Substitutions in an antibody Fv against Ehrlichia chaffeensis ribonuclease H

How does an antibody hold a surface where oily and charged groups lie side by side? At this site on ribonuclease H from Ehrlichia chaffeensis, strands and a helix expose tyrosines, leucines and valines among acidic and basic side chains. A binder has to cover the nonpolar patches while leaving each polar group a partner or a route to water.

Here is the target: MKDELNKVVIYTDGACSGNPGPGGWAAVLLFDDNEKTICGNDSDTTNNRMELTAVIEALKLLKVAYNVDLYTDSVYVKDGITLWIRKWKVNGWKTANKMPVKNLELWLELDSLANFHKVTWYWVRAHVGDLYNQKADMLARSQIVR

And here is the starting Fv: VH: QVQLQESGPGLVKPSETLSLTCTVSGFSYSLTMDHWVRQAPGKGLEWLGVIENSGKTTYNTPFTSRLTISVDTSKNQFSLKLSSVTAADTAVYYCARQLALGLKHWGQGTLVTVSS VL: EIVLTQSPDFQSVTPKEKVTITCRASQSVEDYLHWYQQKPDQSPKLLIKHATSLESGIPSRFSGSGSGTDFTLTINSLEAEDAATYYCQQDYTDLLTFGQGTKLEIK

Structure prediction before any mutation:
């Protein structure tokens, strides 16, 4: 029963200096009695890849199925999860021009993780008053190595 | 599990200062937003203000001259002081904690009556 | 200040019926609109966050819809225990506001 799964709140963010360029990612995981932060970088990447990586690494950290409330301000992740993946699964993961979708390996991994856990997505605007979204943004930017 | 409990005097005289404390128990995250909300008898919910762990406060506009919210991290407490009270300040006072979207954790509320 | 206006102020309803409560914001709050239930002599309880997302442990008969300025709380097949006052609340700005409340009574 899914209501009996352990719960976690996750904030993710990615950042990149240039597109492509050096990038960073971060996630903050809030468990009932624990707070954990993970982060990393990539010397040659894009903002969209860092946004995806943050979500993927946070979900991979969870070794059993969780009830996940996941917060992101990434329109790219939002559009993929809410619109594109449904179409891609039907059409063999191709764009309208029959080319492989960009970041396919990351989307495949994210789709697998999102089906393993029970994920509720919160598409939030980066704005004043969201302390943990601001923390994730700051940590992601701090990981950029020039 | 986070739990919140309001405490303080249930009766305050007009023109004096209403003072309440919210005691927080359970695990505390590194970033929190802690709110005071009140409800006059038979009326709706009224937001008073918020304090962050850092001590940064935001007060509802009508209360900016009378309201002080403070935090004591050594006691896991945050407090409300409302000066120059009148009968209009009689209400049930709630403390609440916001972690993400919405006010998820609420105290039980404490009635404060302003009367001579 | 963002004013939230609920409709109706009061509604007397029969169990198992569908109930709709509306909340109108004086300006767009995007999806930063939350719904609370308050039973007599109890603290408010978060029902729906971010316009549409059901809080953990809340029965699936509750749902939220809308974005921007117009929001709806729906109770599908009302139960007697749903007799309460319902509030919308926005945190789009740093000055939070509540709607005036909608009281539901069960016949």
């Amino acid at each position: 029963m899914k209501d009996e799964l352990n719960k976690v709140v996750i904030y993710t963010d990615g950042a990149c200096s240039g597109n492509p360029g050096p990038g960073g990612w971060a996630a903050v995981l809030l468990f009932d009695d624990n707070e954990k932060t993970i982060c990393g970088n990539d010397s040659d990447t894009t903002n969209n890849r860092m946004e995806l990586t943050a979500v993927i690494e946070a979900l991979k950290l969870l070794k059993v199925a969780y009830n996940v409330d996941l917060y992101t301000d990434s329109v790219y992740v939002k559009d993929g999860i809410t619109l594109w993946i449904r179409k891609w699964k039907v059409n063999g993961w191709k764009t309208a021009n029959k080319m492989p979708v960009k970041n396919l390996e990351l989307w495949l991994e994210l789709d697998s993780l999102a089906n393993f856990h029970k994920v509720t997505w919160y598409w939030v605007r980066a704005h004043v008053g969201d302390l943990y979204n601001q923390k994730a943004d700051m940590l992601a930017r701090s990981q950029i190595v020039r | 599990q986070v739990q919140l409990q309001e405490s303080g005097p249930g009766l305050v005289k007009p023109s004096e200062t209403l003072s309440l404390t919210c005691t927080v128990s359970g695990f505390s995250y590194s970033l929190t937003m802690d709110h005071w909300v009140r409800q006059a008898p038979g009326k709706g919910l009224e937001w008073l203000g918020v304090i962050e762990n850092s001590g940064k406060t935001t007060y509802n506009t009508p209360f900016t001259s009378r309201l002080t919210i403070s935090v004591d991290t050594s006691k896991n407490q945050f407090s409300l002081k409302l000066s120059s009270v009148t009968a209009a300040d009689t209400a049930v006072y709630y403390c609440a904690r916001q972690l993400a979207l919405g006010l998820k954790h609420w105290g039980q509320g404490t009635l404060v009556t302003v009367s001579s | 200040e963002i004013v939230l206006t609920q409709s109706p102020d009061f509604q007397s309803v029969t169990p198992k019926e569908k109930v709709t409560i509306t909340c109108r914001a004086s300006q767009s709050v995007e999806d930063y609109l939350h719904w609370y239930q308050q039973k007599p002599d109890q603290s408010p309880k978060l029902l729906i966050k971010h316009a549409t997302s059901l809080e953990s442990g809340i029965p699936s008969r509750f749902s939220g819809s809308g974005s921007g300025t117009d929001f709806t709380l729906t109770i599908n097949s009302l139960e007697a225990e749903d007799a309460a006052t319902y509030y919308c609340q926005q945190d789009y700005t740093d000055l939070l506001t509540f709607g005036q409340g909608t009281k539901l009574e069960i016949k």

Every structure and outcome that follows is computed by a predictive model, and none is measured. H: and L: mark the binder's heavy and light chains, and residues without a prefix belong to the target. Numbering runs sequentially along each chain, not by an antibody scheme.

At the outset, CDR-H1 reaches from the region around Phe31 to the helix bearing Tyr132, CDR-H3 meets Leu30 and Tyr71, and the light chain lies along Tyr122 and Arg125. Each round modifies the best design so far, called the reference, and is compared with it.

Round 1. H:Y29L is predicted to be very harmful. In CDR-H1, H:Tyr29 rests against Leu30, Phe31 and Tyr132 and hydrogen-bonds to the Phe31 backbone. With leucine, the model cannot place the antibody reliably. Leucine is still oily but has neither ring nor hydroxyl, which suggests that hydrophobicity alone is not enough here.

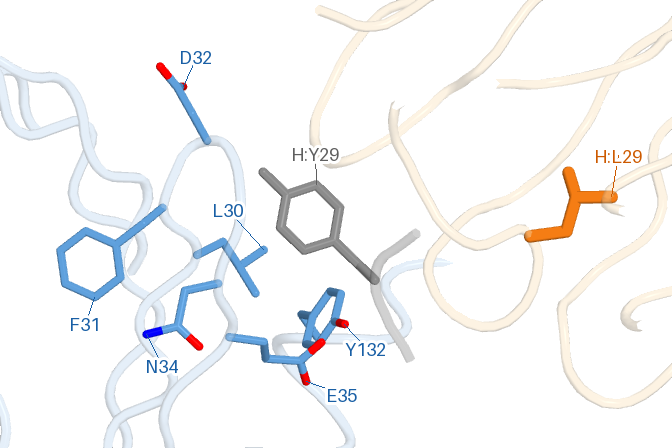
H:Y29L laid onto the earlier design's pose near Leu30, Phe31 and Tyr132, with the old side chain gray, the new one orange and target residues blue. Dashes in these pictures mark polar contacts in a single prediction; the text follows the consensus of the predictions, so the two can differ.

Round 2. H:F27R/H:M33H makes the Fv far less likely to bind, by the model. In the reference's CDR-H1, H:Phe27 lies against Asp33 and Asn34, and H:Met33 against Gly129 and Leu131. The variant yields no trustworthy complex, so we cannot inspect its contacts or blame either substitution alone.

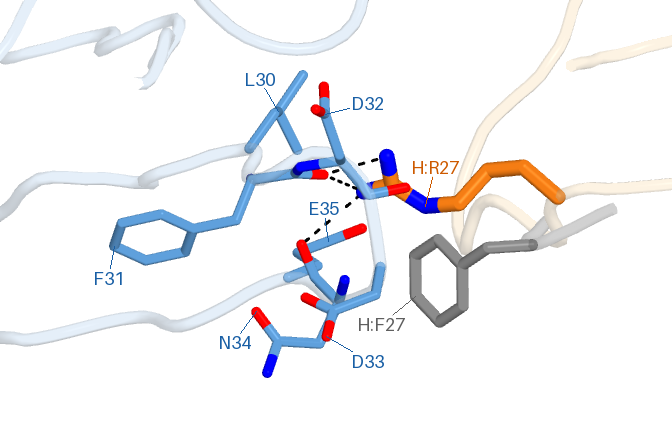
H:F27R beside Asp33, Asn34 and Glu35.

Round 3. H:L101F/L:D91H is predicted to be helpful. In CDR-H3, phenylalanine keeps leucine's contact with Tyr71 and also reaches Gly129 and Asp130. In CDR-L3, an aspartate that only grazes His127 gives way to a histidine resting on Val128. Elsewhere, L:His50 meets Tyr71 and L:Tyr92 meets His127, while L:Ser56 loses its hydrogen bond to Lys7. Fuller coverage of the target's loop may explain the gain, and both substitutions enter the reference together.

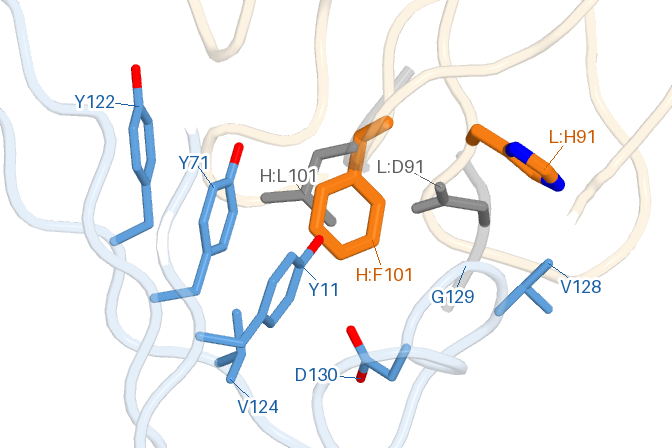
H:L101F/L:D91H with Tyr71, Val128, Gly129 and Asp130.

Round 4. For H:Y29N/L:Y32W, the predicted harm is large. H:Tyr29 supplies contact with Leu30 and its bond to the Phe31 backbone, while L:Tyr32 in CDR-L1 leans on His127. No dependable arrangement emerges after the exchange. Asparagine can hydrogen-bond but probably lacks tyrosine's reach, though the bulkier tryptophan could also be responsible.

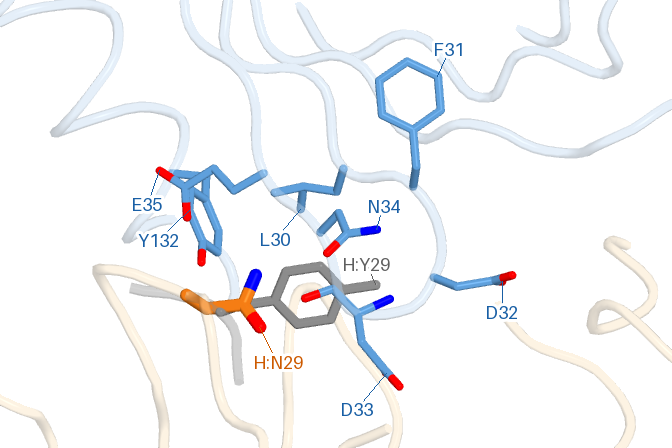
H:Y29N near Leu30, Phe31 and Tyr132.

Round 5. L:S56A is predicted to be harmless, with no gain either, so the reference stands. This CDR-L2 serine now only brushes Lys7, and alanine makes no lasting contact. The contact between L:Tyr92 and His127 also lapses. A hydroxyl at this edge appears dispensable.

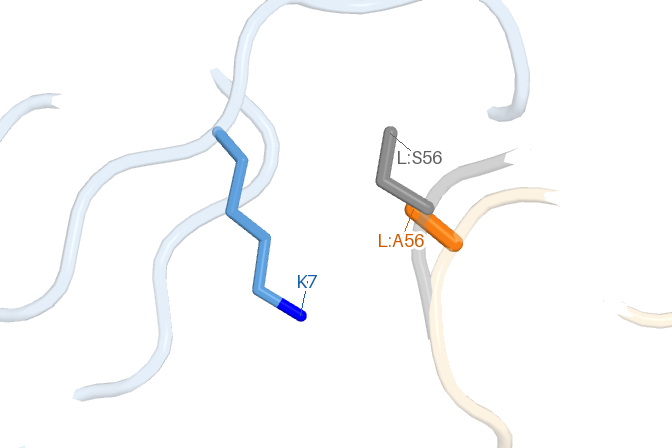
L:S56A and the target's Lys7.

Round 6. With L:S53T, the Fv is less likely to bind, by the model. The CDR-L2 serine hydrogen-bonds to Tyr122, and threonine keeps that bond while adding packing against the same residue. The contacts do not explain the loss, and serine stays.

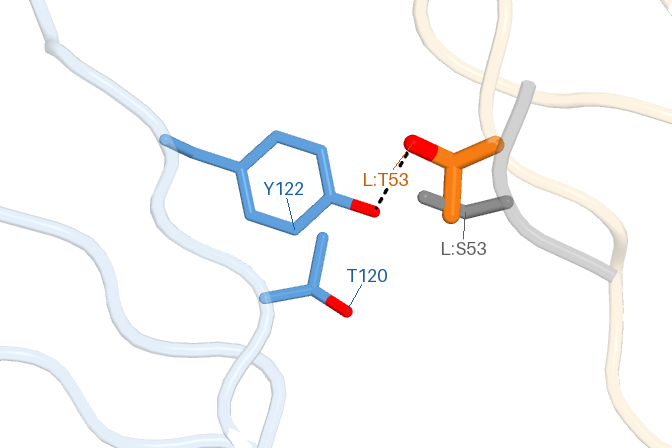
L:S53T beside Thr120 and Tyr122.

Round 7. H:M33K is helpful in the prediction and joins the reference. Methionine touches Gly129 and Leu131. Lysine keeps the Leu131 contact, and in CDR-H3, H:Leu99 gains one with Val9. Lysine plausibly suits this spot because its hydrocarbon stem can lie against leucine while its amine remains available to polar neighbours.

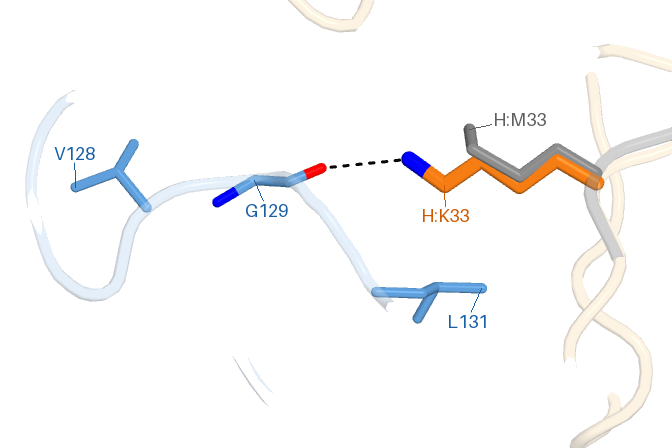
H:M33K with Val128, Gly129 and Leu131.

Round 8. H:G102Y makes binding more likely, by the model, and is carried forward. The CDR-H3 glycine has no persistent target contact, and tyrosine only skims Asp69 and Tyr71. Meanwhile, L:Tyr92 gains a backbone hydrogen bond to Arg125. The benefit may be indirect, perhaps through a less flexible loop. In this new reference, H:Lys33 also hydrogen-bonds to the Gly129 backbone.

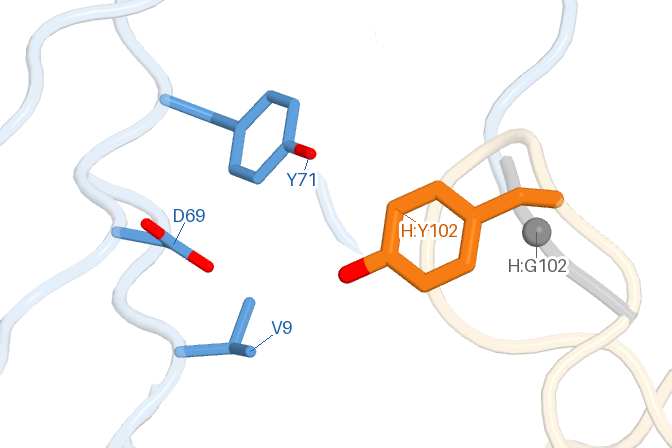
H:G102Y near Val9, Asp69 and Tyr71.

Round 9. H:S30Y/H:E52M is predicted to be severely harmful. The small H:Ser30 side chain in CDR-H1 hydrogen-bonds to Glu35, Tyr132 and Lys135, whereas tyrosine retains only the backbone bonds to Glu35 and Tyr132. In CDR-H2, methionine touches Leu131 as glutamate does. Also lost are the packing of H:Tyr29 against Phe31 and the backbone bonds linking H:Lys33 to Gly129 and L:Tyr92 to Arg125. The broken serine network is the likelier cause, although this pair cannot establish that.

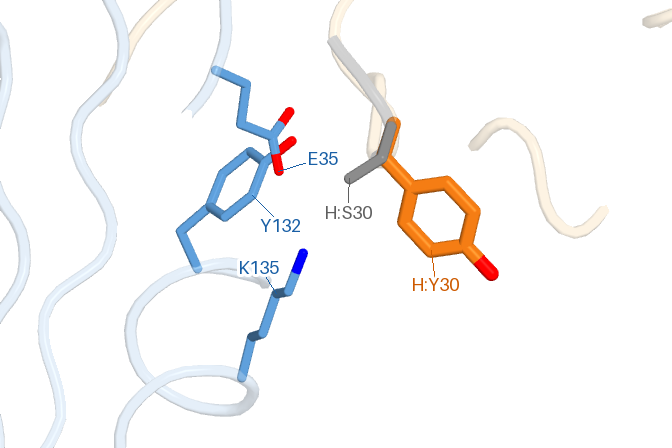
H:S30Y among Glu35, Tyr132 and Lys135.

Round 10. H:L31V/H:L99F leaves the Fv much less likely to bind, by the model. H:Leu31 in CDR-H1 spans Leu131, Tyr132 and Lys135 on the helix, and the shorter valine misses Lys135. H:Phe99 keeps Val9 and adds Leu30, but H:Lys33 loses its Gly129 bond. Either thinner helix packing or crowding by the new ring could be at fault.

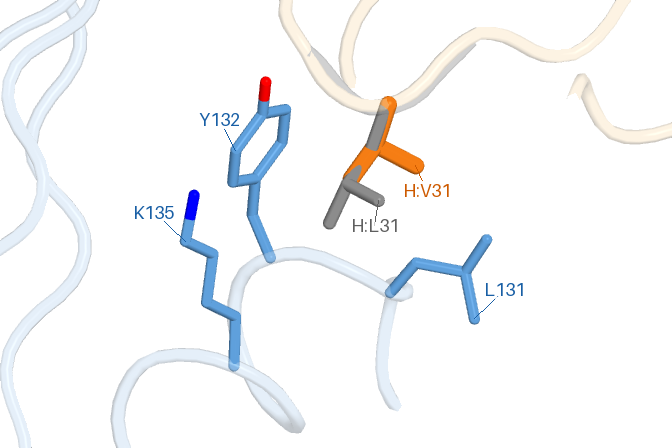
H:L31V beside Leu131, Tyr132 and Lys135.

Round 11. H:Y29I/L:H50M is very harmful in the prediction. It removes the tyrosine that lies against Leu30, Phe31 and Tyr132, along with a CDR-L2 histidine that hydrogen-bonds to Tyr71 and rests on Tyr122. The model finds no convincing placement for the variant. This echoes the other replacements of H:Tyr29, though only round 1 isolates that position.

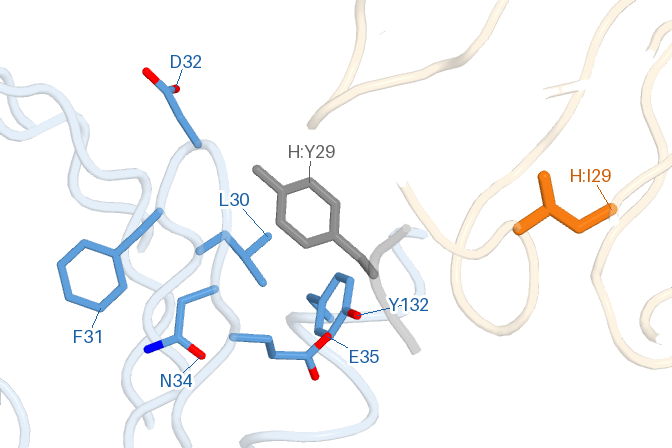
H:Y29I laid onto the earlier design's pose, with Leu30, Phe31 and Tyr132.

Round 12. L:E30D leaves the Fv about as likely to bind, by the model. The CDR-L1 glutamate lies along Arg125 and forms a salt bridge with it, while the shorter aspartate hardly reaches it. The bridge seems to contribute little, perhaps because water competes for both charges. The reference keeps glutamate.

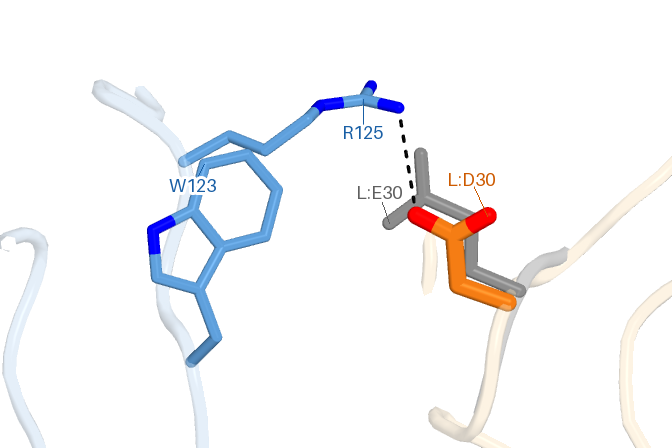
L:E30D near Trp123 and Arg125.

Round 13. L:Y92W is predicted to be neutral and is not kept. In CDR-L3, tyrosine engages Arg125 through packing and through side-chain and backbone hydrogen bonds. Tryptophan spreads across Arg125, His127 and Val128 and bonds to His127 instead. It looks like an even trade.

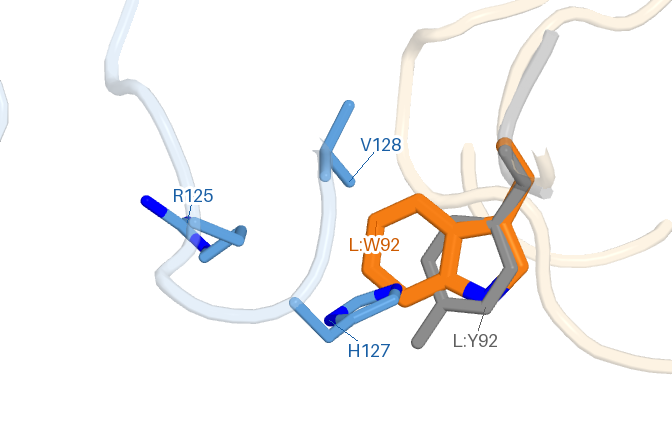
L:Y92W with Arg125, His127 and Val128.

Round 14. With L:E30Y/L:H50L, binding becomes less likely, by the model. L:Tyr30 touches Arg125 without a salt bridge, and L:Leu50 touches Tyr71 and Tyr122 without histidine's hydrogen bond. L:Tyr92 shifts from Arg125 toward His127 and Val128, and H:Lys33 loses its Gly129 bond. Since round 12 gives up the salt bridge at little cost, suspicion falls on the missing histidine, though the new tyrosine may contribute.

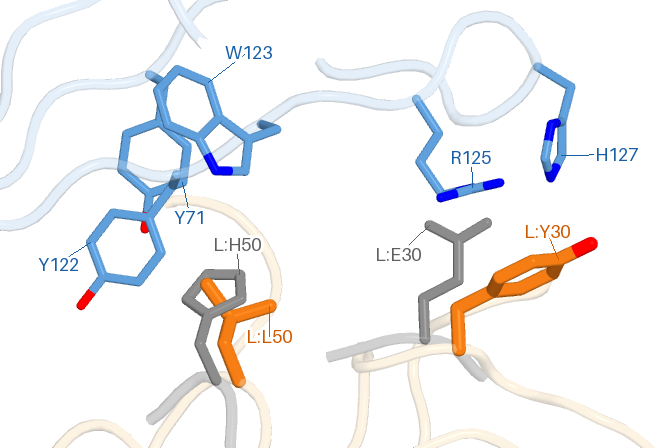
L:E30Y/L:H50L with Tyr71, Tyr122 and Arg125.

Round 15. L:H50I is predicted to be harmful. Isoleucine still lies against Tyr122 but cannot hydrogen-bond to Tyr71. The H:Leu99 contact with Val9 and the L:Tyr92 backbone bond to Arg125 go too. This single substitution supports the inference that a polar ring suits these target tyrosines better than an aliphatic chain does.

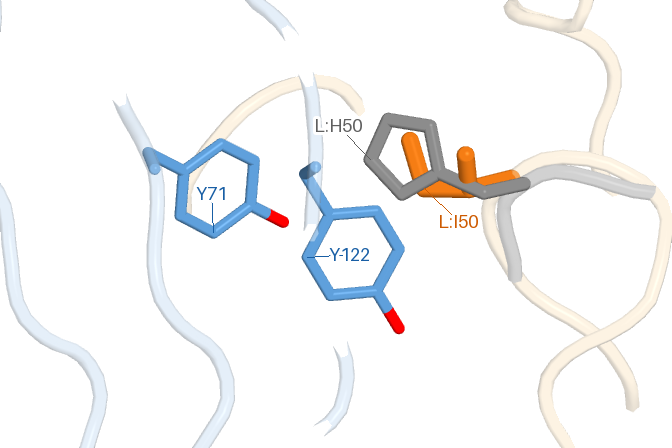
L:H50I beside Tyr71 and Tyr122.

Round 16. H:F27Y/H:A100W makes binding far less likely, by the model. H:Phe27 covers Asp33, Asn34 and Glu35, whereas tyrosine only grazes Asp33. In CDR-H3, alanine touches Tyr71, and tryptophan extends to Tyr11, Val124 and Asp130 as well. H:Tyr102 gains a hydrogen bond to Tyr71, but H:Phe101 loses its packing there, L:His50 its bond to that residue, and H:Lys33 its bond to Gly129. The large ring may displace its neighbours, although we cannot separate that from the loss in CDR-H1.

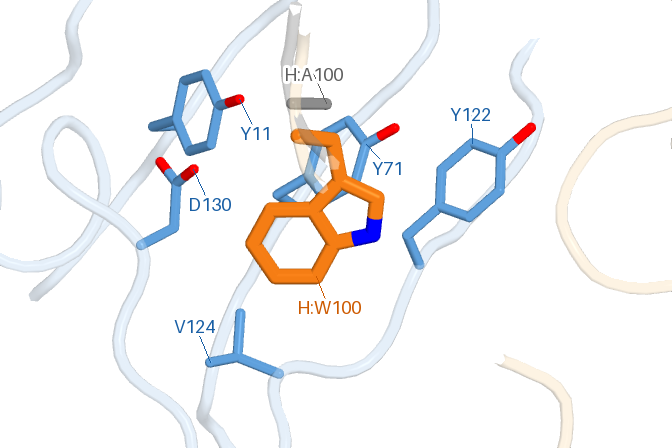
H:A100W among Tyr11, Tyr71, Val124 and Asp130.

The best design overall is the reference from round 8, which carries H:M33K/H:L101F/H:G102Y/L:D91H. By the model, it is far more likely to bind than the starting Fv, and its interface is predicted with confidence.

Its sequence is: VH: QVQLQESGPGLVKPSETLSLTCTVSGFSYSLTKDHWVRQAPGKGLEWLGVIENSGKTTYNTPFTSRLTISVDTSKNQFSLKLSSVTAADTAVYYCARQLAFYLKHWGQGTLVTVSS VL: EIVLTQSPDFQSVTPKEKVTITCRASQSVEDYLHWYQQKPDQSPKLLIKHATSLESGIPSRFSGSGSGTDFTLTINSLEAEDAATYYCQQHYTDLLTFGQGTKLEIK

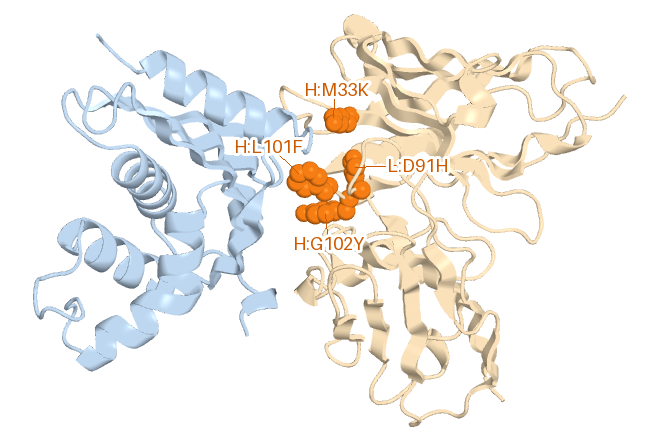
The whole final complex, with the target pale blue, the binder pale orange and the side chains that differ from the start as orange spheres.

So what does this target want? The predictions favor a CDR-H1 that combines close packing with well-placed hydrogen bonds. H:Tyr29 offers a ring for Leu30, Phe31 and Tyr132 and a hydroxyl for the Phe31 backbone. On the less direct evidence of paired substitutions, they also favor small, polar H:Ser30 among Glu35, Tyr132 and Lys135, with hydrophobic H:Phe27 and H:Leu31 on either side. Long, amine-tipped H:Lys33 suits Leu131 and the Gly129 backbone.

Around Tyr71 and the Val128 loop, the predictions favor H:Tyr102 and the pairing of H:Phe101 with L:His91. For Tyr71 and Tyr122, they favor the hydrogen-bonding ring of L:His50 and the small hydroxyl side chain of L:Ser53. There is more latitude at L:Ser56, L:Glu30 and L:Tyr92, which tolerate alanine, aspartate and tryptophan respectively.

The predictions argue against aliphatic replacements for H:Tyr29 or L:His50, against threonine in place of L:Ser53 and, more tentatively, against large rings in place of H:Leu99 or H:Ala100. A side chain that touches more of this target need not improve predicted binding, so check what its neighbours lose as well as what it gains.